# An antibody interface on the helical face of an HPr family protein

The surface that the binder covers is formed by two helices and their adjoining loops, with nonpolar side chains lying beside a band of polar and charged ones. It belongs to an HPr family phosphocarrier protein from Planctomycetota, of which the sequence may represent one domain. The binder is an antibody Fv. All structures and changes in binding described here are computed rather than measured.

Target sequence: MWAGEGTLDEPVCQTTVQIRSQNGLHLRPAMQFVDLANQYDCEITIGNEKRRGDAKSIMHVIGLAAAAGTRLEITAKGPRAEEAVEVLRAFMERQTFDEEPSEDKK

Starting design: VH: QVQLQESGPGLVKPSETLSLTCTVSGYSINSFDYLGWIRQPPGKGLEWIGSIVVGVTAFYNPSLKTRVTISVDTSKNQFSLKLSSVTAADTAVYYCARAMLVQGPNGGRRPSAFGIWGQGTMVTVSS VL: QSALTQPPSASGSPGQSVTISCTGTSSDVRYLNYVSWYQQHPGKAPKLMIYEVSKRASGVPDRFSGSKSGNTASLTVSGLQAEDEADYYCSSPASGGRLVFGGGTKLTVL

Folding the sequences together gives this model.
């Protein structure tokens, strides 16, 4: 059996967010959340005691089925975890997830 | 051919607000772009002022945080810096910059270092 | 706070190699995995040379190389040419979503 060297403390950051948008975390904001999460090398999970998943997986995030008022926990471990959590928290607590696409691009 | 160009008053009086705009050409500012402001006092080194993740949040140098705001106007393809309550210590060349995108571990694109810079604009704080 | 320390100056003769160091604080050396290096000629904007320790930006000649050991990142300029005379800055992310620059190194080609 491999006996590993003593584990270095990985930065672990955690926050709780509440979905504020009346439409909940539907497909479009879920895709945007996943895009943001994939900007970071660290491991990121999202969920609550009912369901948890990989924040970098669109299937896991839409599977949360988070309606307005749902509280979710975001946990990041590894490189730049503190930055990742703040970016994802700020996105998730926007008053609206309104899709303001780049409508001027044609 | 992506270009960034700073504009704004070159002279600002003490206690007033320094306001600069960076105009982007050659591409449209996208959600989640990482855009920054960096300054350099005459004869001194580079100092990061702050960065914005477009549509999400901004991060600021703690020494400036109470006085700094970065904002984006996607309809004008511009982003801006406001620095309130200026003093002579805020005299510097101000640069805007955009992070380049690199491939992340899951195939996504992520911002890395500032690959594109404006030419810089000198702002002098003087009565 | 100054989290990155560079020597204020460095020099070498044409054709030689020069290495510029960038030493961070020791609390989390993994931030230096994202270190970048910028070249700045007088009166000009900084230009990205190296990112993520050792990756060259587009158009940067391979005589510019980067490395990292522990808490120190290094930029090596080999085959020095006159146009390499410039100021060089390292930069790295830090805790709290901060970005820091080193104090800069003036490279003189003798």
């Amino acid at each position: 059996m491999w006996a590993g060297e003593g584990t270095l403390d990985e930065p672990v950051c955690q926050t709780t967010v509440q979905i504020r948008s009346q439409n909940g975390l539907h497909l479009r904001p879920a895709m945007q959340f996943v895009d943001l999460a994939n900007q970071y090398d660290c491991e990121i999970t999202i969920g609550n005691e009912k369901r948890r998943g990989d924040a970098k997986s669109i299937m896991h995030v839409i599977g949360l089925a988070a309606a307005a008022g749902t509280r979710l926990e975001i946990t990041a471990k590894g490189p730049r975890a503190e930055e990742a959590v703040e970016v994802l928290r700020a996105f998730m607590e926007r008053q609206t997830f309104d899709e303001e696409p780049s409508e001027d691009k044609k | 051919q992506v270009q960034l160009q700073e504009s704004g008053p070159g002279l600002v009086k003490p206690s007033e607000t320094l306001s600069l705009t960076c105009t982007v050409s050659g591409y449209s500012i996208n959600s989640f772009d990482y855009l920054g402001w960096i300054r350099q006092p005459p004869g001194k080194g580079l100092e990061w002022i702050g960065s914005i993740v477009v549509g999400v949040t901004a991060f600021y140098n703690p020494s400036l945080k109470t006085r700094v705001t970065i904002s984006v106007d996607t309809s004008k393809n511009q982003f801006s810096l406001k620095l309130s309550s200026v003093t002579a210590a805020d005299t510097a060349v101000y640069y805007c910059a955009r992070a380049m995108l690199v491939q992340g571990p899951n195939g996504g694109r992520r911002p890395s270092a500032f690959g594109i810079w404006g030419q810089g604009t000198m702002v002098t704080v003087s009565s | 706070q100054s989290a990155l320390t560079q020597p204020p100056s460095a020099s070498g003769s044409p054709g030689q190699s020069v290495t510029i160091s960038c030493t961070g604080t020791s609390s989390d050396v993994r931030y230096l995995n994202y270190v970048s290096w910028y070249q700045q000629h007088p009166g000009k904007a900084p230009k990205l040379m190296i990112y993520e320790v050792s990756k060259r930006a587009s158009g940067v000649p391979d005589r510019f190389s980067g490395s990292k050991s522990g808490n120190t990142a290094s930029l090596t300029v080999s085959g020095l040419q006159a146009e390499d005379e410039a100021d060089y800055y390292c930069s790295s992310p830090a805790s709290g979503g901060r970005l820091v620059f080193g104090g800069g190194t003036k490279l003189t080609v003798l």

Binder residues carry the prefix H: or L: for the heavy or light chain, and target residues carry none. Numbering is sequential along each chain and follows no antibody scheme. Each candidate is made from, and compared with, the best design so far, called the template.

## The nonpolar patch and the light-chain contacts

For the H:F32L candidate, the predicted strength of binding shrinks. In the starting design, H:Phe32 of CDR-H1 rests against Gln32, Asp35, Leu36 and Phe91. The leucine variant cannot be placed reliably on the target, so its contacts are unknown. Leucine remains hydrophobic, but probably covers this patch less fully than a broad, flat ring.

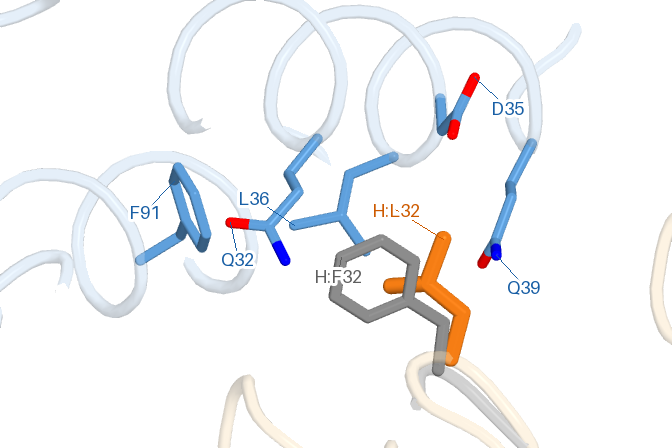
H:F32L is laid onto the template's pose near Gln32, Asp35, Leu36 and Phe91, with the old side chain gray, the new one orange and target residues blue. Dashes in these pictures mark polar contacts in a single prediction; the text follows the consensus of the predictions, so the two can differ.

Modelled engagement of the target by the H:F32I candidate wanes. Isoleucine branches closer to the backbone than leucine, and it too leaves the complex without a dependable pose. Together the two replacements suggest that hydrophobicity alone cannot stand in for the ring's size and shape beside Leu36 and Phe91.

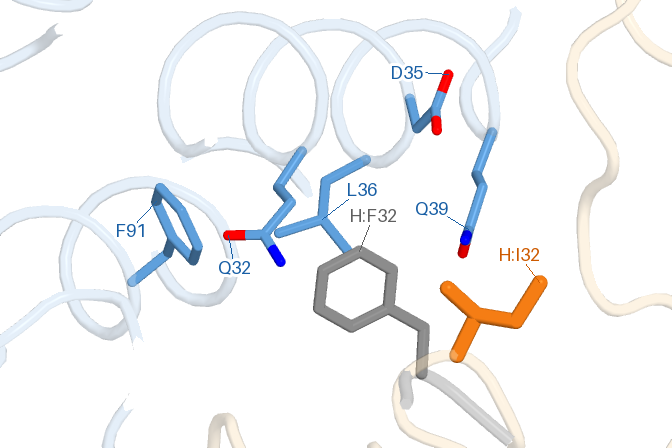
H:F32I is shown with Gln32, Asp35, Leu36, Gln39 and Phe91.

Were the binder to take on L:G96D, the expected result would be a loss of binding. L:Gly96 in CDR-L3 forms a hydrogen bond to Glu82 through its backbone, and no trustworthy arrangement emerges with aspartate. The new carboxylate would plausibly be repelled by Glu82 and Glu83, and any side chain may hinder so close an approach.

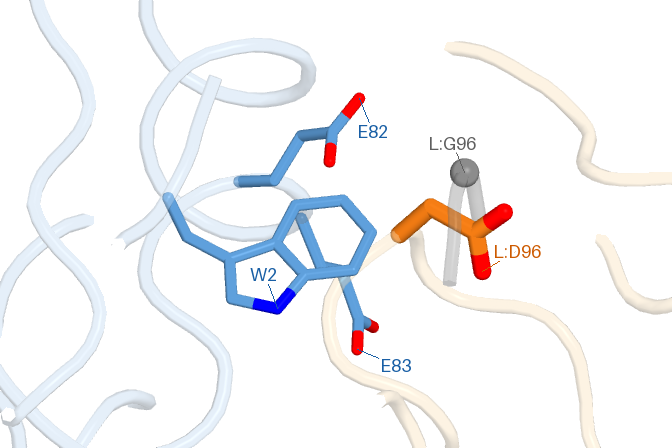
L:G96D is shown with Trp2, Glu82 and Glu83.

In the L:Y34H candidate, predicted recognition of the target is poorer. L:Tyr34 in CDR-L1 both hydrogen-bonds to Asp41 and lies against Pro79 and Arg80. The pose with histidine is uncertain, but its shorter side chain may be unable to fill both roles.

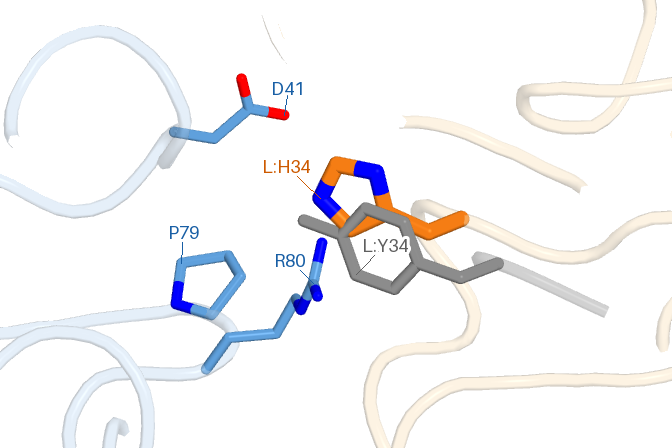
L:Y34H is shown with Asp41, Pro79 and Arg80.

## The heavy chain around Gln39

Against the target, the H:Y34R/H:R110P candidate is predicted to perform better than the template. H:Tyr34 in CDR-H1 only grazes Glu83, whereas arginine forms a salt bridge with it and a hydrogen bond to Tyr40, despite the nearby positive charge of Arg80. In CDR-H3, H:Arg110 lies against Gln39 and pairs with Asp41; proline gives up that pairing and rests on Gln39, Tyr40 and Arg80.

The binder also shifts, so that H:Arg109 takes over the salt bridge to Asp41, while H:Thr57 leaves Val87 and H:Pro111 leaves Gln39. The new charge pair with Glu83 is an attractive explanation, but this candidate cannot separate the two replacements. Both enter the template.

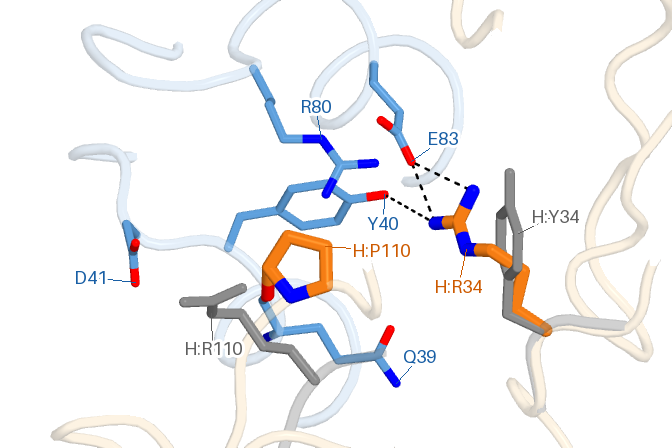
H:Y34R/H:R110P is shown with Gln39, Tyr40, Asp41, Arg80 and Glu83, with the old binder laid onto the new pose.

With H:F32G, the computed strength of binding shrinks. Removing the ring forfeits its packing against Gln32, Asp35, Leu36 and Phe91, and the H:Arg109 salt bridge also disappears. Glycine makes a backbone hydrogen bond to Gln39 and H:Val53 reaches Val87, but these apparently do not compensate. Like leucine and isoleucine, glycine points to a need for a large ring here.

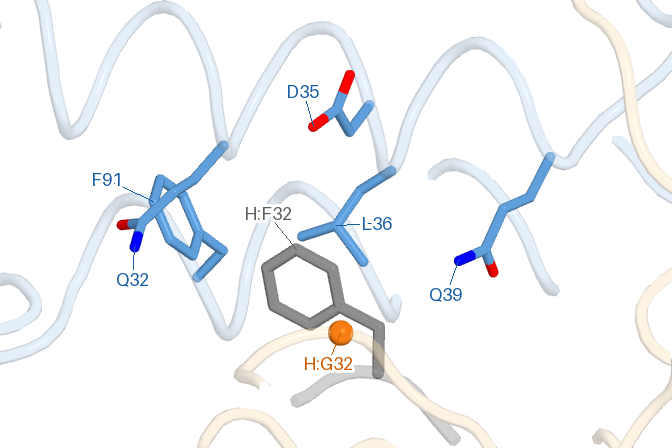
H:F32G is shown with Gln32, Asp35, Leu36, Gln39 and Phe91.

## The light-chain periphery

Predicted engagement by the L:Y31F candidate persists essentially unchanged. L:Tyr31 in CDR-L1 just brushes Glu82, while phenylalanine settles against Arg80 in a shifted pose that lacks the salt bridge between H:Arg109 and Asp41. The hydroxyl seems dispensable, but removing it offers no advantage, and the template keeps tyrosine.

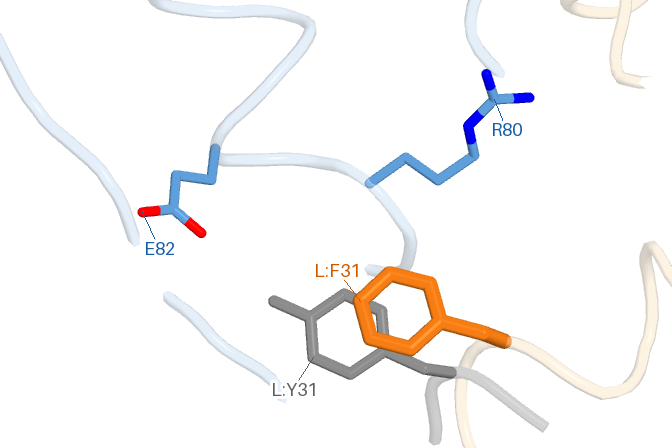
L:Y31F is shown with Arg80 and Glu82.

Were the binder to take on L:R30T, little change in binding would be expected. L:Arg30, which pairs with Glu10 in the starting design, lies against Pro11 in the current template. Threonine makes no lasting contact, and the pose moves. A CDR-L1 residue that changes partners so readily probably contributes little. The replacement is not retained.

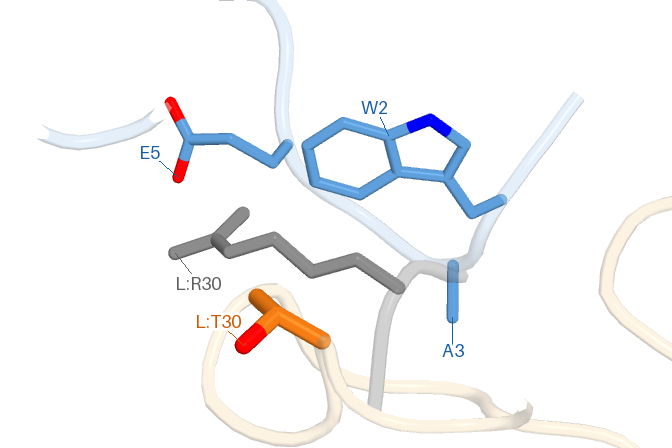
L:R30T is shown with Trp2, Ala3 and Glu5, with the old binder laid onto the new pose.

In the L:S54E candidate, modelled recognition is intact. Neither serine nor glutamate at this CDR-L2 position touches the target consistently, although L:Tyr31 gains a contact with Arg80. The charge is presumably tolerated because it lies outside the interface, and the template is unchanged.

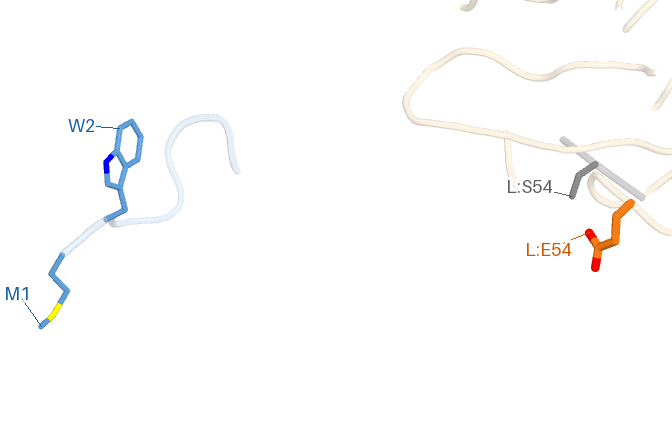
L:S54E is shown with Met1 and Trp2.

## CDR-H2, CDR-L3 and the acidic helix

The H:I52A candidate is predicted to outperform the template against the target. Neither residue at this CDR-H2 position makes a stable contact, so the effect appears indirect. Neighbouring H:Val53 now meets Val87, and H:Arg34 adds a hydrogen bond to Gln39, while H:Arg109 releases Asp41 and H:Pro110 leaves Tyr40. The smaller side chain may let the surrounding loops settle more favorably. This candidate becomes the template.

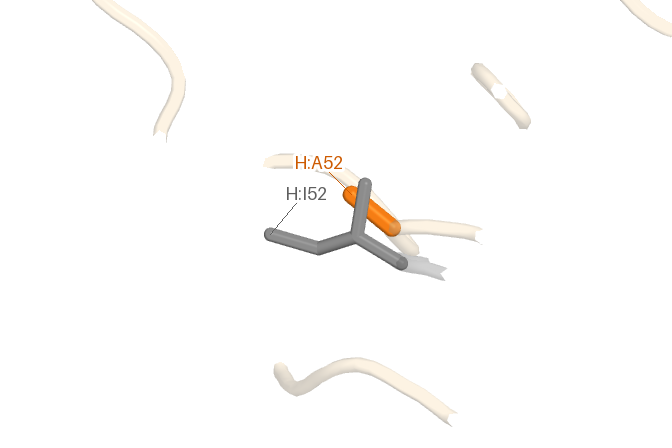
H:I52A is shown alone, since no target residue is close enough to be drawn.

For the H:F59E candidate, the predicted strength of binding shrinks sharply. H:Phe59 in CDR-H2 lies across Glu83, Glu86 and Val87, where its ring can cover the valine and the aliphatic parts of both glutamates. The variant has no reliable pose. Glutamate probably both sacrifices that packing and brings a negative charge to an already acidic helix.

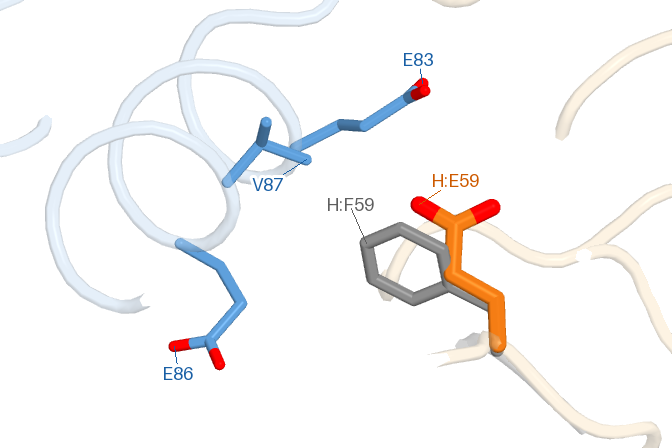
H:F59E is laid onto the template's pose beside Glu83, Glu86 and Val87.

Computed engagement by the L:G97D candidate wanes steeply. L:Gly97 in CDR-L3 makes only a glancing contact with Glu83, and with aspartate the binder's position becomes uncertain. As at L:Gly96, charge repulsion is a likely cause, although crowding or lost backbone freedom could contribute. A position that makes little contact can thus still be sensitive.

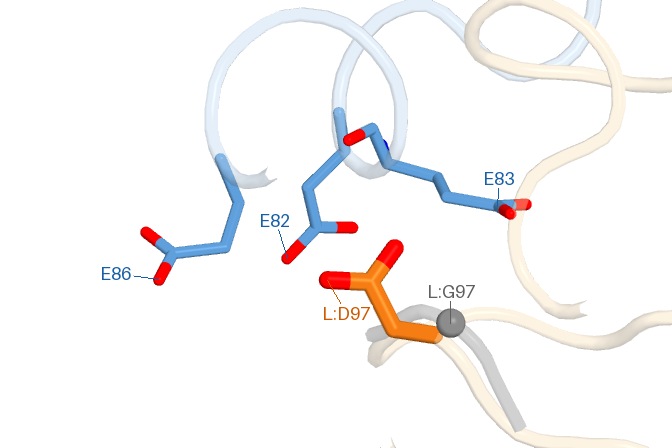
L:G97D is laid onto the template's pose beside Glu82, Glu83 and Glu86.

## The CDR1 loops and CDR-H3

Were the binder to take on L:Y31E, the predicted result would be a loss of binding. In this template L:Tyr31 rests on Arg80. Glutamate forms no salt bridge with that arginine and only skims Pro11 and Pro79. As the pose shifts, H:Pro110 gains a contact with Gln39 and L:Arg30 loses a hydrogen bond to the backbone of Asp9. Since phenylalanine is tolerated here, the ring seems more useful than a complementary charge.

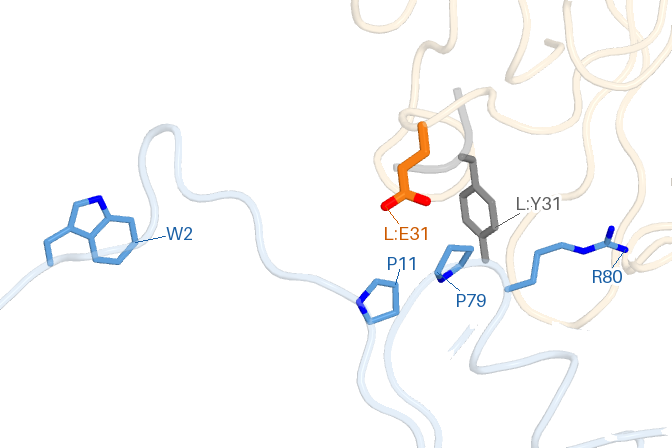
L:Y31E is shown with Trp2, Pro11, Pro79 and Arg80.

In the H:S31G candidate, recognition is predicted to be poorer. Neither residue has a steady partner on the target, and the only contact lost is that of L:Arg30 with Asp9. The contacts do not readily explain the result, though glycine might loosen CDR-H1 next to H:Phe32.

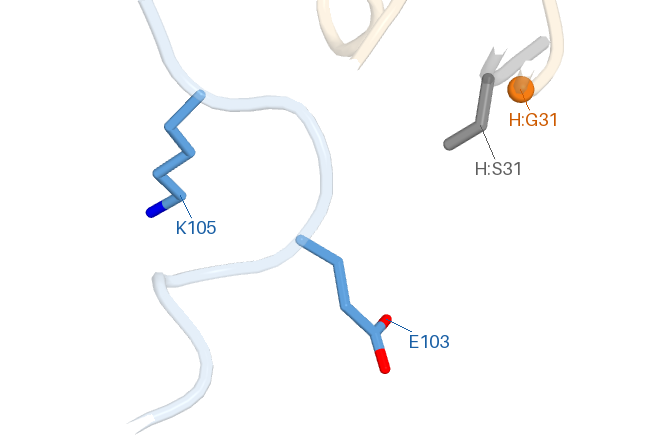
H:S31G is shown with Glu103 and Lys105.

Against the target, the H:R34Y/H:L101T candidate is expected to perform far worse than the template. The reversion to tyrosine removes the arginine that bonds to Gln39, Tyr40 and Glu83, while H:Leu101 in CDR-H3 has only a marginal contact with Gln39 to lose. No dependable pose is obtained. Loss of the arginine's network is the more evident explanation, but a contribution from threonine cannot be excluded.

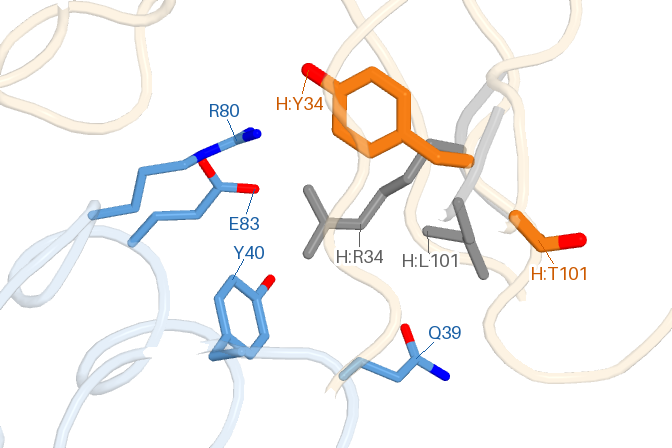
H:R34Y/H:L101T is shown with Gln39, Tyr40, Arg80 and Glu83.

For the H:P110N/L:S26G candidate, the modelled strength of binding persists at about the template's level. H:Pro110 now lies against Asp41, whereas asparagine finds no regular partner. Position 26 in CDR-L1 has none before or after. The pose shifts and L:Arg30 again releases Asp9, suggesting that neither this bond nor the proline's packing is essential. Neither replacement is kept.

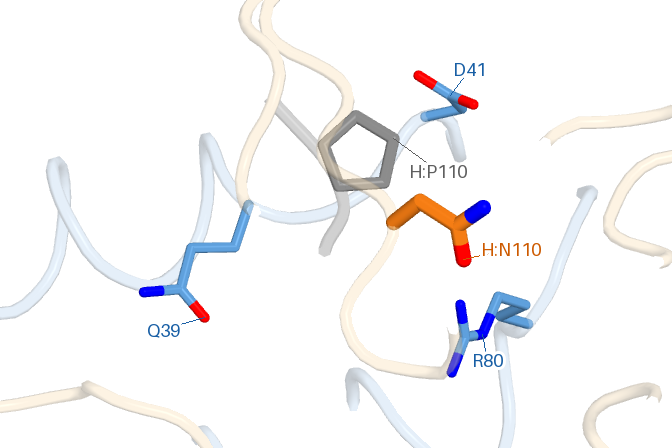
H:P110N is shown with Gln39, Asp41 and Arg80.

Predicted engagement by the H:P110R candidate intensifies. Where proline merely touches Asp41, the restored arginine forms a salt bridge with it and also lies along Gln39. The pose adjusts, and H:Pro111 loses a backbone hydrogen bond to Arg80. A long, positive side chain appears to supply what proline and asparagine cannot. The result also suggests, without isolating it, that H:Y34R drives the earlier gain from H:Y34R/H:R110P. The reversion is retained.

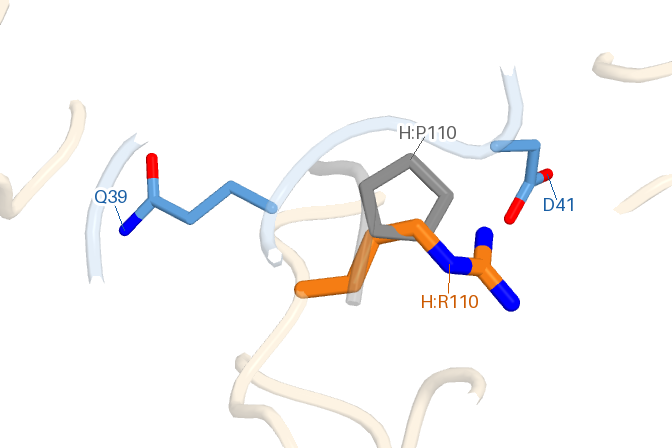
H:P110R is shown with Gln39 and Asp41, with the old binder laid onto the new pose.

## The interface as a whole

This last candidate is the best design overall. It differs from the start only by H:Y34R/H:I52A, yet is predicted to bind far better, and its interface is modelled with confidence.

Final design: VH: QVQLQESGPGLVKPSETLSLTCTVSGYSINSFDRLGWIRQPPGKGLEWIGSAVVGVTAFYNPSLKTRVTISVDTSKNQFSLKLSSVTAADTAVYYCARAMLVQGPNGGRRPSAFGIWGQGTMVTVSS VL: QSALTQPPSASGSPGQSVTISCTGTSSDVRYLNYVSWYQQHPGKAPKLMIYEVSKRASGVPDRFSGSKSGNTASLTVSGLQAEDEADYYCSSPASGGRLVFGGGTKLTVL

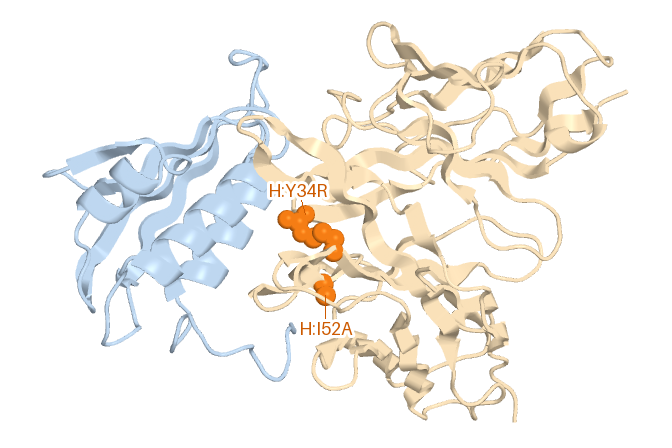
The final complex is shown with the target pale blue, the binder pale orange and the side chains that differ from the start as orange spheres.

The predictions favor nonpolar cover for Leu36, Val87, Ala90 and Phe91, with phenylalanine at H:32 and H:59. H:Val53, H:Val56 and H:Thr57 complete that cover, though they are not themselves varied. Away from direct contact, alanine is preferred to isoleucine at H:52.

On the polar side, the models favor arginine at H:34, reaching Gln39, Tyr40 and Glu83, and at H:110, pairing with Asp41. They also favor tyrosine at L:34, spanning Asp41, Pro79 and Arg80, an aromatic ring at L:31, and glycine at L:96 and L:97. Positions L:30 and L:54 appear more permissive.

The changes predicted to weaken binding are smaller side chains in place of these rings, glycine at H:31 and, most clearly, acidic residues facing Glu82, Glu83 and Glu86.